Changing a nanobody at its interface with nhr-6

An exposed isoleucine on a helix marked the site on this target, nuclear hormone receptor family member nhr-6 from Rhabditida. The protein was identified by orthology to one in C. elegans, and the sequence may cover only one domain. All structures and outcomes here came from computed predictions of the interface, with no experiment behind them.

Target sequence: MFNDRITSGPSGLQSTTASSDPFGEDKLCAVCSDRAVCQHYGARTCEGCKGFFKRTVQKKAQYVCTGNKNCTIDKRFRSRCQYCRFQKCIAVGMVKEGKL

Starting nanobody: QVQLQESGGGLVQPGGSLRLSCAASGRISDNYDGSWFRQAPGKEREFVAVAYSGGRGTFYADSVQGRFTVSRDDAKNTVYLQMNSLKPEDTAVYYCAIILFRGELDYKRYWGQGTQVTVSS

In silico complex, binder last:
């Protein structure tokens, strides 16, 4: 789950906004860089990309990219191209159950 | 059916460079993605880089962006990973993976055996 650790110092100085976490709990989704606390389907992913991958495989959905099949996928815009989002899910190692 | 042979791993100092190679054997079409993963001791396997088929470009993990370059040589069915500005945290076993597509949802992933990269002073 999220680590609510607050960066604090003796003077209250904030010299960095980096999301580093000495306890290793604050890792990023391999697909879209949203926060991700654990692996799903073999890759560290957020709940959004977990659900997207699950639905795509279950429904055997086929998507079309209106661009060049290399759209940028990040937290804010990951739903703009379902083709590229699924392509990245595969590329980062997501698999539906079992070892393929 | 598809066998992958990795090479190019080794011991290097921080700031150094290495180039990994992954040669695919057997009958494969050009419709494949070539990718690299790594796993450090006691850590989960993580994605590093992918070169998509059809000249569609590349994608990198945030931790290696700007330092690593993935490429393909389709005439040799070989995938490369050029690693520059290496850091101790890059120390891991690096695995090549090829995703062979026969259709949009009809694909199969193949894995290499891994090659050790050690970055230490």
């Amino acid at each position: 789950m999220f680590n609510d650790r607050i960066t604090s110092g003796p003077s209250g100085l904030q010299s960095t906004t980096a999301s580093s976490d000495p306890f290793g709990e604050d890792k990023l989704c391999a697909v879209c860089s949203d926060r991700a606390v654990c692996q799903h389907y073999g890759a560290r992913t957020c709940e959004g990309c977990k659900g997207f991958f699950k639905r795509t495989v279950q429904k055997k959905a086929q998507y079309v990219c209106t661009g060049n099949k290399n759209c940028t996928i990040d937290k804010r815009f990951r739903s703009r191209c379902q083709y590229c989002r699924f392509q990245k899910c595969i590329a980062v190692g997501m698999v539906k159950e079992g070892k393929l | 059916q598809v066998q992958l042979q990795e090479s190019g791993g080794g011991l290097v100092q921080p700031g150094g460079s290495l180039r990994l190679s992954c040669a695919a054997s057997g009958r494969i079409s050009d419709n494949y993605d070539g990718s690299w993963f790594r796993q450090a001791p006691g850590k989960e396997r993580e994605f590093v880089a992918v070169a998509y088929s059809g000249g569609r470009g590349t994608f990198y993990a945030d931790s290696v962006q700007g330092r690593f370059t993935v490429s393909r040589d389709d005439a040799k069915n070989t995938v490369y990973l050029q690693m520059n500005s290496l850091k101790p945290e890059d120390t891991a076993v690096y695995y090549c993976a090829i995703i062979l597509f026969r259709g949009e949802l009809d694909y199969k992933r193949y894995w290499g055996q891994g090659t050790q990269v050690t970055v230490s002073s």

Numbering ran sequentially along each chain rather than by an antibody scheme. That isoleucine, target Ile90, lay against the binder's CDR3 loop, while neighboring Ala91 met CDR2. From the binder's framework, Phe37 and Phe47 covered target Val92, Glu44 formed a salt bridge with target Arg44, and Asp62 hydrogen-bonded to target Ser33. Each mutant carried substitutions in the binder and was compared with the parent sequence, the best design up to that point.

The first mutant combined Y52A and R109Q. Binder Tyr52 had rested on target Ala91, while Arg109 in CDR3 had hydrogen-bonded to the backbone of target Ile90 and touched Gly93. The pair was expected to hurt greatly. No reliable pose emerged, so neither shortened side chain could be singled out.

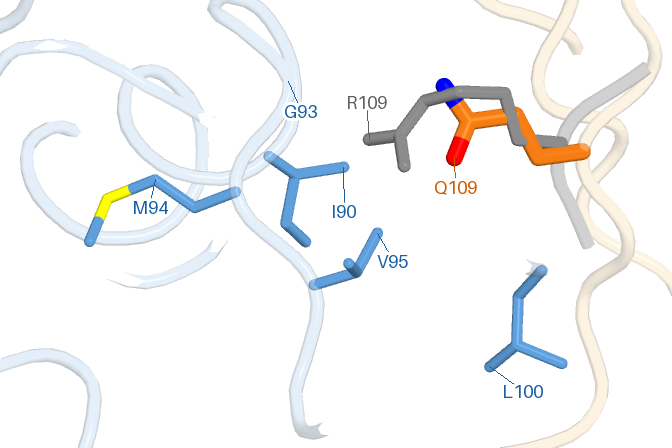
R109Q overlaid on the parent pose near target Ile90 and Gly93, with the old side chain gray, the new one orange and target residues blue. Dashes in these pictures mark polar contacts in a single prediction; the text goes by what most predictions agree on, which may be fewer bonds.

R56I and F59P changed CDR2, where Arg56 had lain against target Lys69 and Phe59 against target Lys88. This mutant was far inferior by the score and could not be placed with confidence. Proline removes a backbone hydrogen-bond donor and may have disturbed the strand, although losing the arginine could also have mattered.

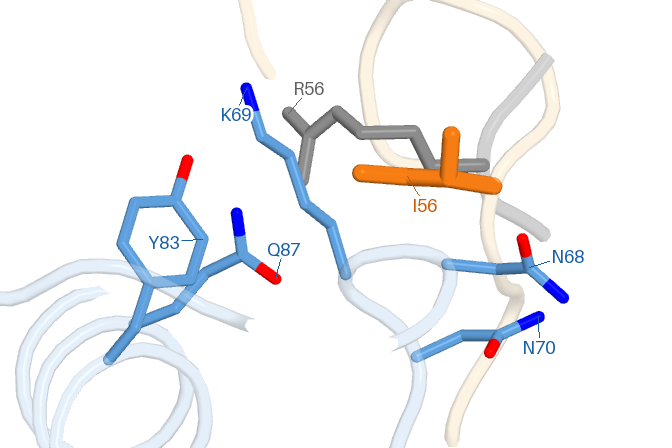
R56I overlaid on the parent pose near target Lys69 and Gln87.

F59M and Y107E replaced the binder rings that touched target Lys88 and Ile90, respectively. Together they were expected to hurt badly. The model found no dependable arrangement, possibly because a charged glutamate made a poor cover for a hydrophobic isoleucine.

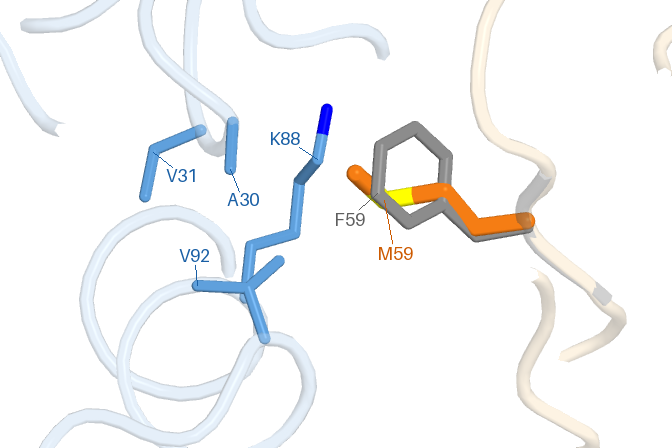
F59M overlaid on the parent pose near target Lys88 and Val92.

Y52N came with I99L, altering the binder's contacts with target Ala91 and Ile90. By the score, the result was far inferior. Its pose was uncertain, leaving open whether the loss of the ring or leucine's different branching was responsible.

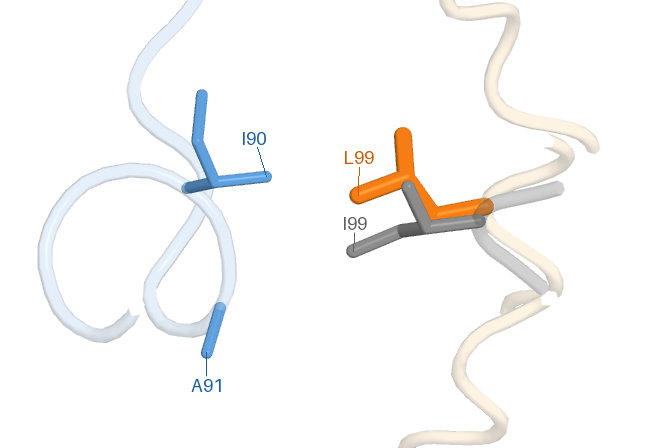
I99L beside target Ile90 and Ala91.

Y107T alone changed the CDR3 tyrosine that leaned on target Ile90. This substitution was expected to hurt severely, and it yielded no trustworthy pose. Threonine kept a hydroxyl group but probably lacked the reach and broad surface of the ring.

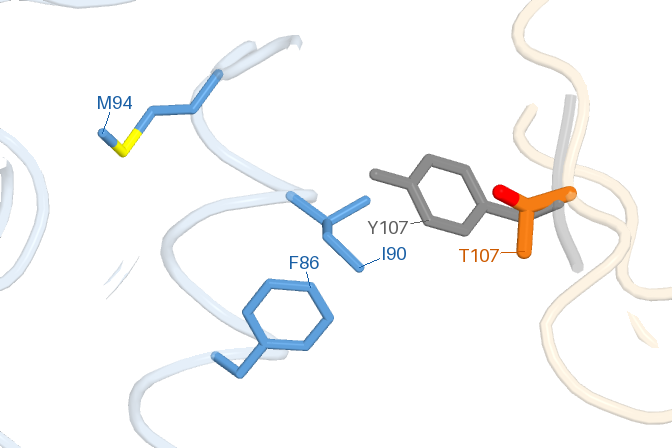
Y107T overlaid on the parent pose near target Phe86, Ile90 and Met94.

Y52H and Y107M exchanged the binder tyrosines on target Ala91 and Ile90. The mutant proved far inferior by the score, again without a convincing placement. A flexible hydrophobic chain may have been no substitute for the ring at 107, but the histidine clouded that reading.

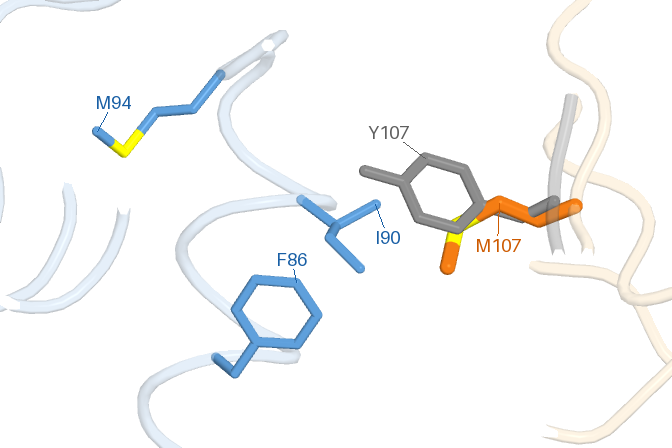
Y107M overlaid on the parent pose near target Phe86, Ile90 and Met94.

Y52F was paired with E104Q. Binder Tyr52 had sat on target Ala91, and Glu104 in CDR3 had only grazed target Gln62 and Tyr63. The combination was expected to help, and it became the parent sequence. Binder Phe52 kept the contact with target Ala91, while Gln104 settled against target Gln62 and Phe86 and hydrogen-bonded to the backbone of Tyr63. Unlike glutamate, a neutral amide can donate a hydrogen bond, a plausible benefit, though neither substitution was tested alone.

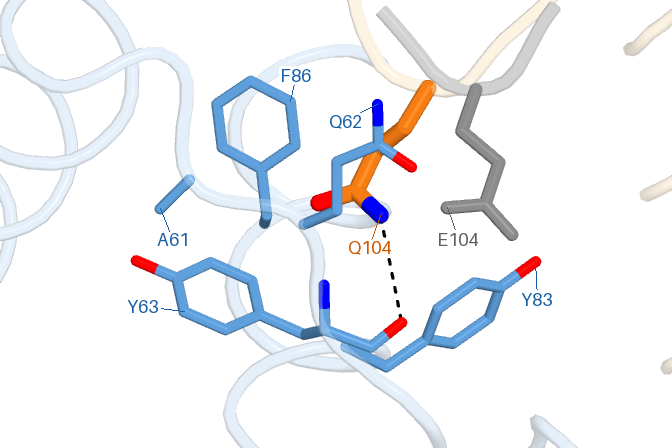
E104Q among target Gln62, Tyr63 and Phe86.

Q104N shortened the binder glutamine that reached target Gln62, Tyr63 and Phe86. It was inferior by the score. The asparagine touched and hydrogen-bonded to target Gln62 but lost the other partners, suggesting that the amide needed its longer stalk. The bond from binder Asp62 to target Ser33 also disappeared.

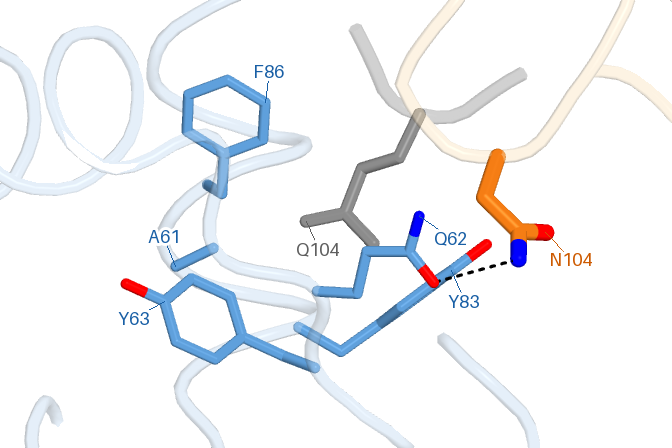
Q104N among target Gln62, Tyr63 and Phe86.

F52D and F59R put charges where binder Phe52 had covered target Ala91 and binder Phe59 had covered target Lys88 and Val92. These were expected to hurt a great deal. The binder shifted, its Asp52 found no lasting partner, and its Arg59 merely brushed the target around Val31. Binder Gln104 gained a bond to the backbone of target Ala61, while the bond to target Ser33 was lost. Charged groups probably suited this largely nonpolar patch poorly.

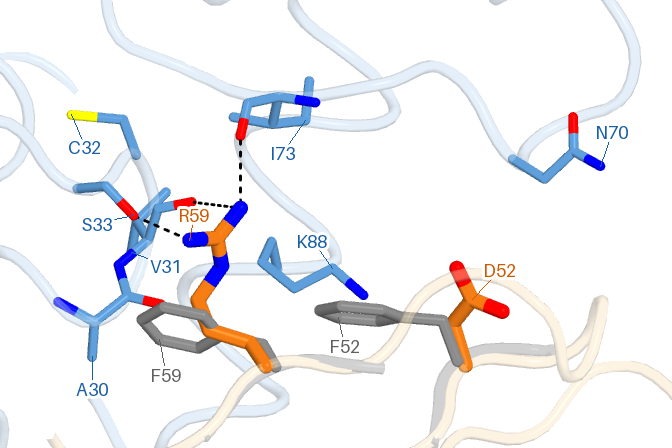
F59R and F52D near target Val31, Ser33 and Lys88, with the parent overlaid on the new pose.

Y107S removed the binder ring resting on target Ile90. The score marked it as inferior. The pose moved and serine held no consistent contact, which suggested, as threonine had, that a small polar residue could not span the gap.

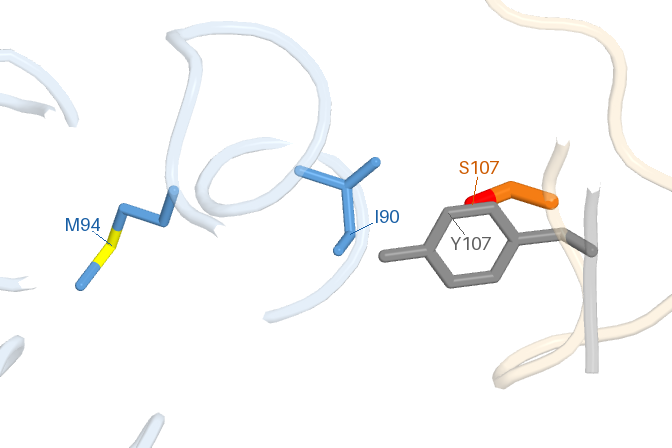
Y107S near target Ile90 and Met94.

R109E reversed the charge of the binder residue bonded to the backbone of target Ile90. It was expected to hurt substantially. Glutamate made no stable contact, and the bond to target Ser33 vanished too. A carboxylate cannot donate to a backbone carbonyl and offers little nonpolar surface, so it likely had no way to engage this spot.

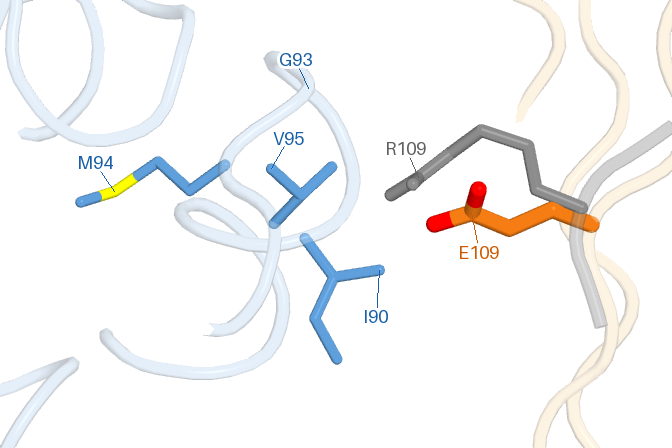
R109E near target Ile90, Gly93 and Val95.

F59W and L105T enlarged the binder ring on target Lys88 and Val92 and trimmed the CDR3 leucine on target Lys60 and Phe86. Superior by the score, the pair joined Y52F and E104Q in the parent sequence. Both new residues kept the old partners, with tryptophan adding target Ala91 and threonine adding target Thr56. Binder Tyr107 gained a hydrogen bond to the backbone of target Met94, although binder Asp62 let go of target Ser33 and binder Gln104 left target Phe86. Broader packing may have outweighed those losses, but the credit could not be divided.

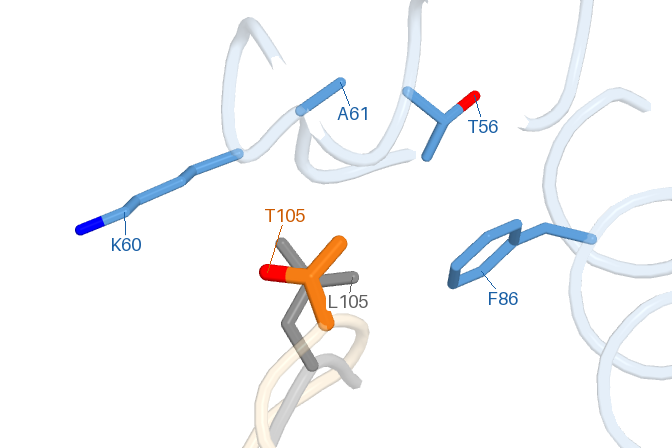
L105T among target Thr56, Lys60 and Phe86.

F52V and R109K altered the binder's ring on target Ala91 and its arginine at target Ile90 and Gly93. This mutant was expected to hurt markedly. Valine only skimmed target Lys69, and lysine scarcely reached the arginine's old partners. Binder Trp59 traded target Val92 for Cys84 and Gln87, binder Arg56 left target Lys69, and the bond to target Met94 broke. Losing the flat phenyl and guanidinium groups may have loosened the surrounding interface.

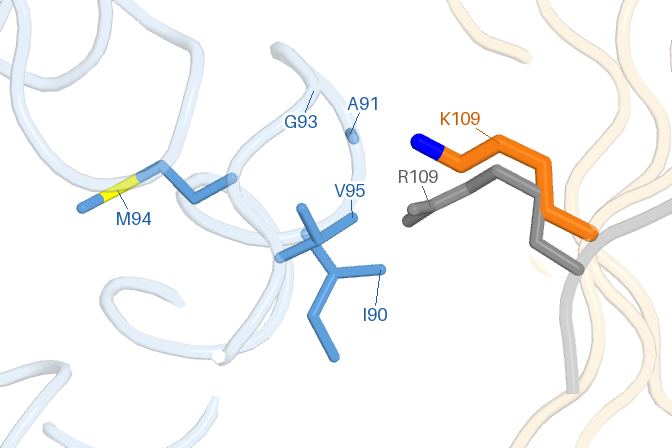
R109K near target Ile90, Gly93 and Val95.

R109F replaced the same binder arginine, which had bonded to the backbone of target Ile90 and lain over Gly93. It was superior by the score and was carried into the parent sequence. In a shifted pose, phenylalanine covered target Ile90, Gly93 and Val95. Glycine leaves room for a flat group to approach the backbone, and hydrophobic packing there apparently more than repaid the lost hydrogen bond.

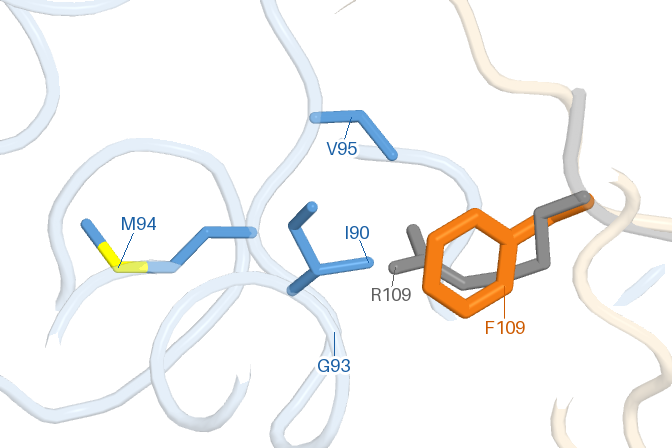
R109F near target Ile90, Gly93 and Val95, with the parent overlaid on the new pose.

W59Y was combined with Q104T. Binder Trp59 had spanned target Val31, Lys88, Ala91 and Val92, while binder Gln104 had touched target Gln62 and Tyr83 and bonded to the backbone of Tyr63. The mutant came out far inferior by the score. The pose changed, and tyrosine kept only target Lys88 while bonding to the backbone of Ala30. Threonine made only glancing contacts. Reduced reach at either position could have explained the decline.

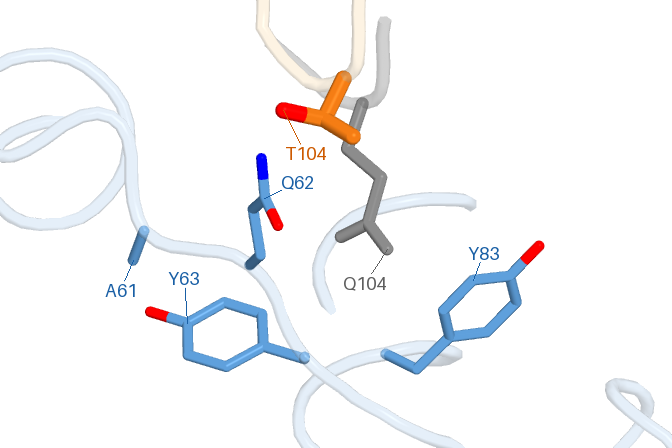
Q104T near target Gln62, Tyr63 and Tyr83.

R56S was combined with Y107H. Binder Arg56 had touched target Lys69 and bonded to Gln87, while binder Tyr107 had engaged target Ile90 and the backbone of Met94. The substitutions were expected to hurt considerably. The binder moved, and serine stayed on target Lys69 without the bond to Gln87. Histidine kept the tyrosine's interactions and added target Phe53. The missing bond may have contributed, but the contacts did not readily explain so large a drop.

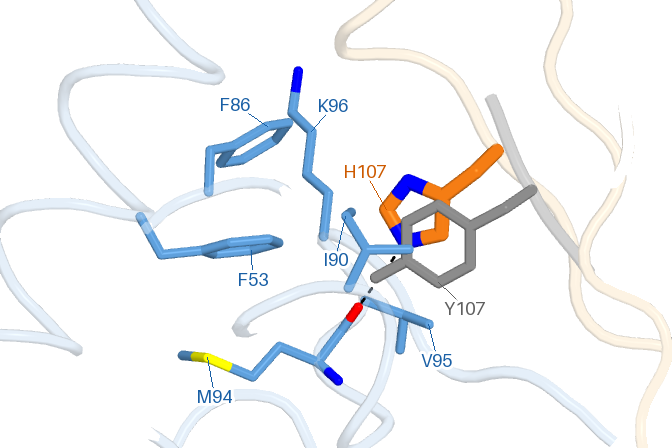
Y107H among target Phe53, Ile90 and Met94.

The best design overall carried Y52F, F59W, E104Q, L105T and R109F. It was far superior to the starting nanobody by the score, and its interface was predicted with confidence.

Final nanobody: QVQLQESGGGLVQPGGSLRLSCAASGRISDNYDGSWFRQAPGKEREFVAVAFSGGRGTWYADSVQGRFTVSRDDAKNTVYLQMNSLKPEDTAVYYCAIILFRGQTDYKFYWGQGTQVTVSS

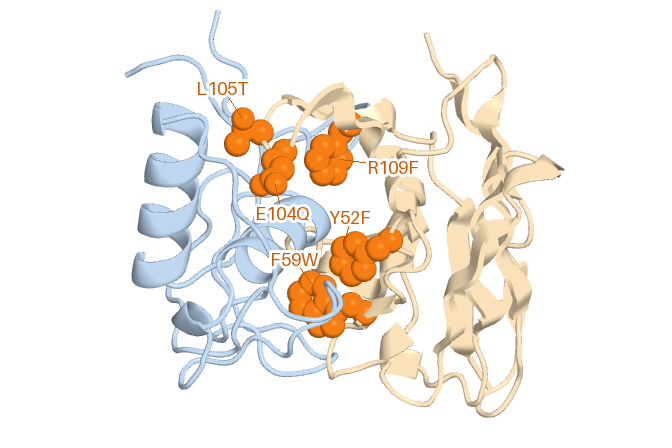
The whole final complex, with the target pale blue, the binder pale orange and side chains that differ from the start as orange spheres.

The predictions favored broad, mostly aromatic cover for the target stretch from Lys88 to Val95. Binder Ile99, Phe101, Tyr107 and Phe109 surrounded target Ile90, while binder Phe37, Phe47, Val50, Phe52 and Trp59 covered target Ala91 and Val92. Single substitutions gave the clearest support for tyrosine at binder position 107, phenylalanine at 109, and a glutamine at 104 long enough to reach the backbone of target Tyr63. Support for binder Phe52, Trp59 and Thr105, and for keeping Arg56, came only from paired substitutions, and the framework contacts, including the salt bridge, went untested. The predictions disfavored small polar residues at binder position 107, a shorter side chain at 104, a negative charge at 109, and combinations that put smaller or charged residues in place of the rings at 52 and 59.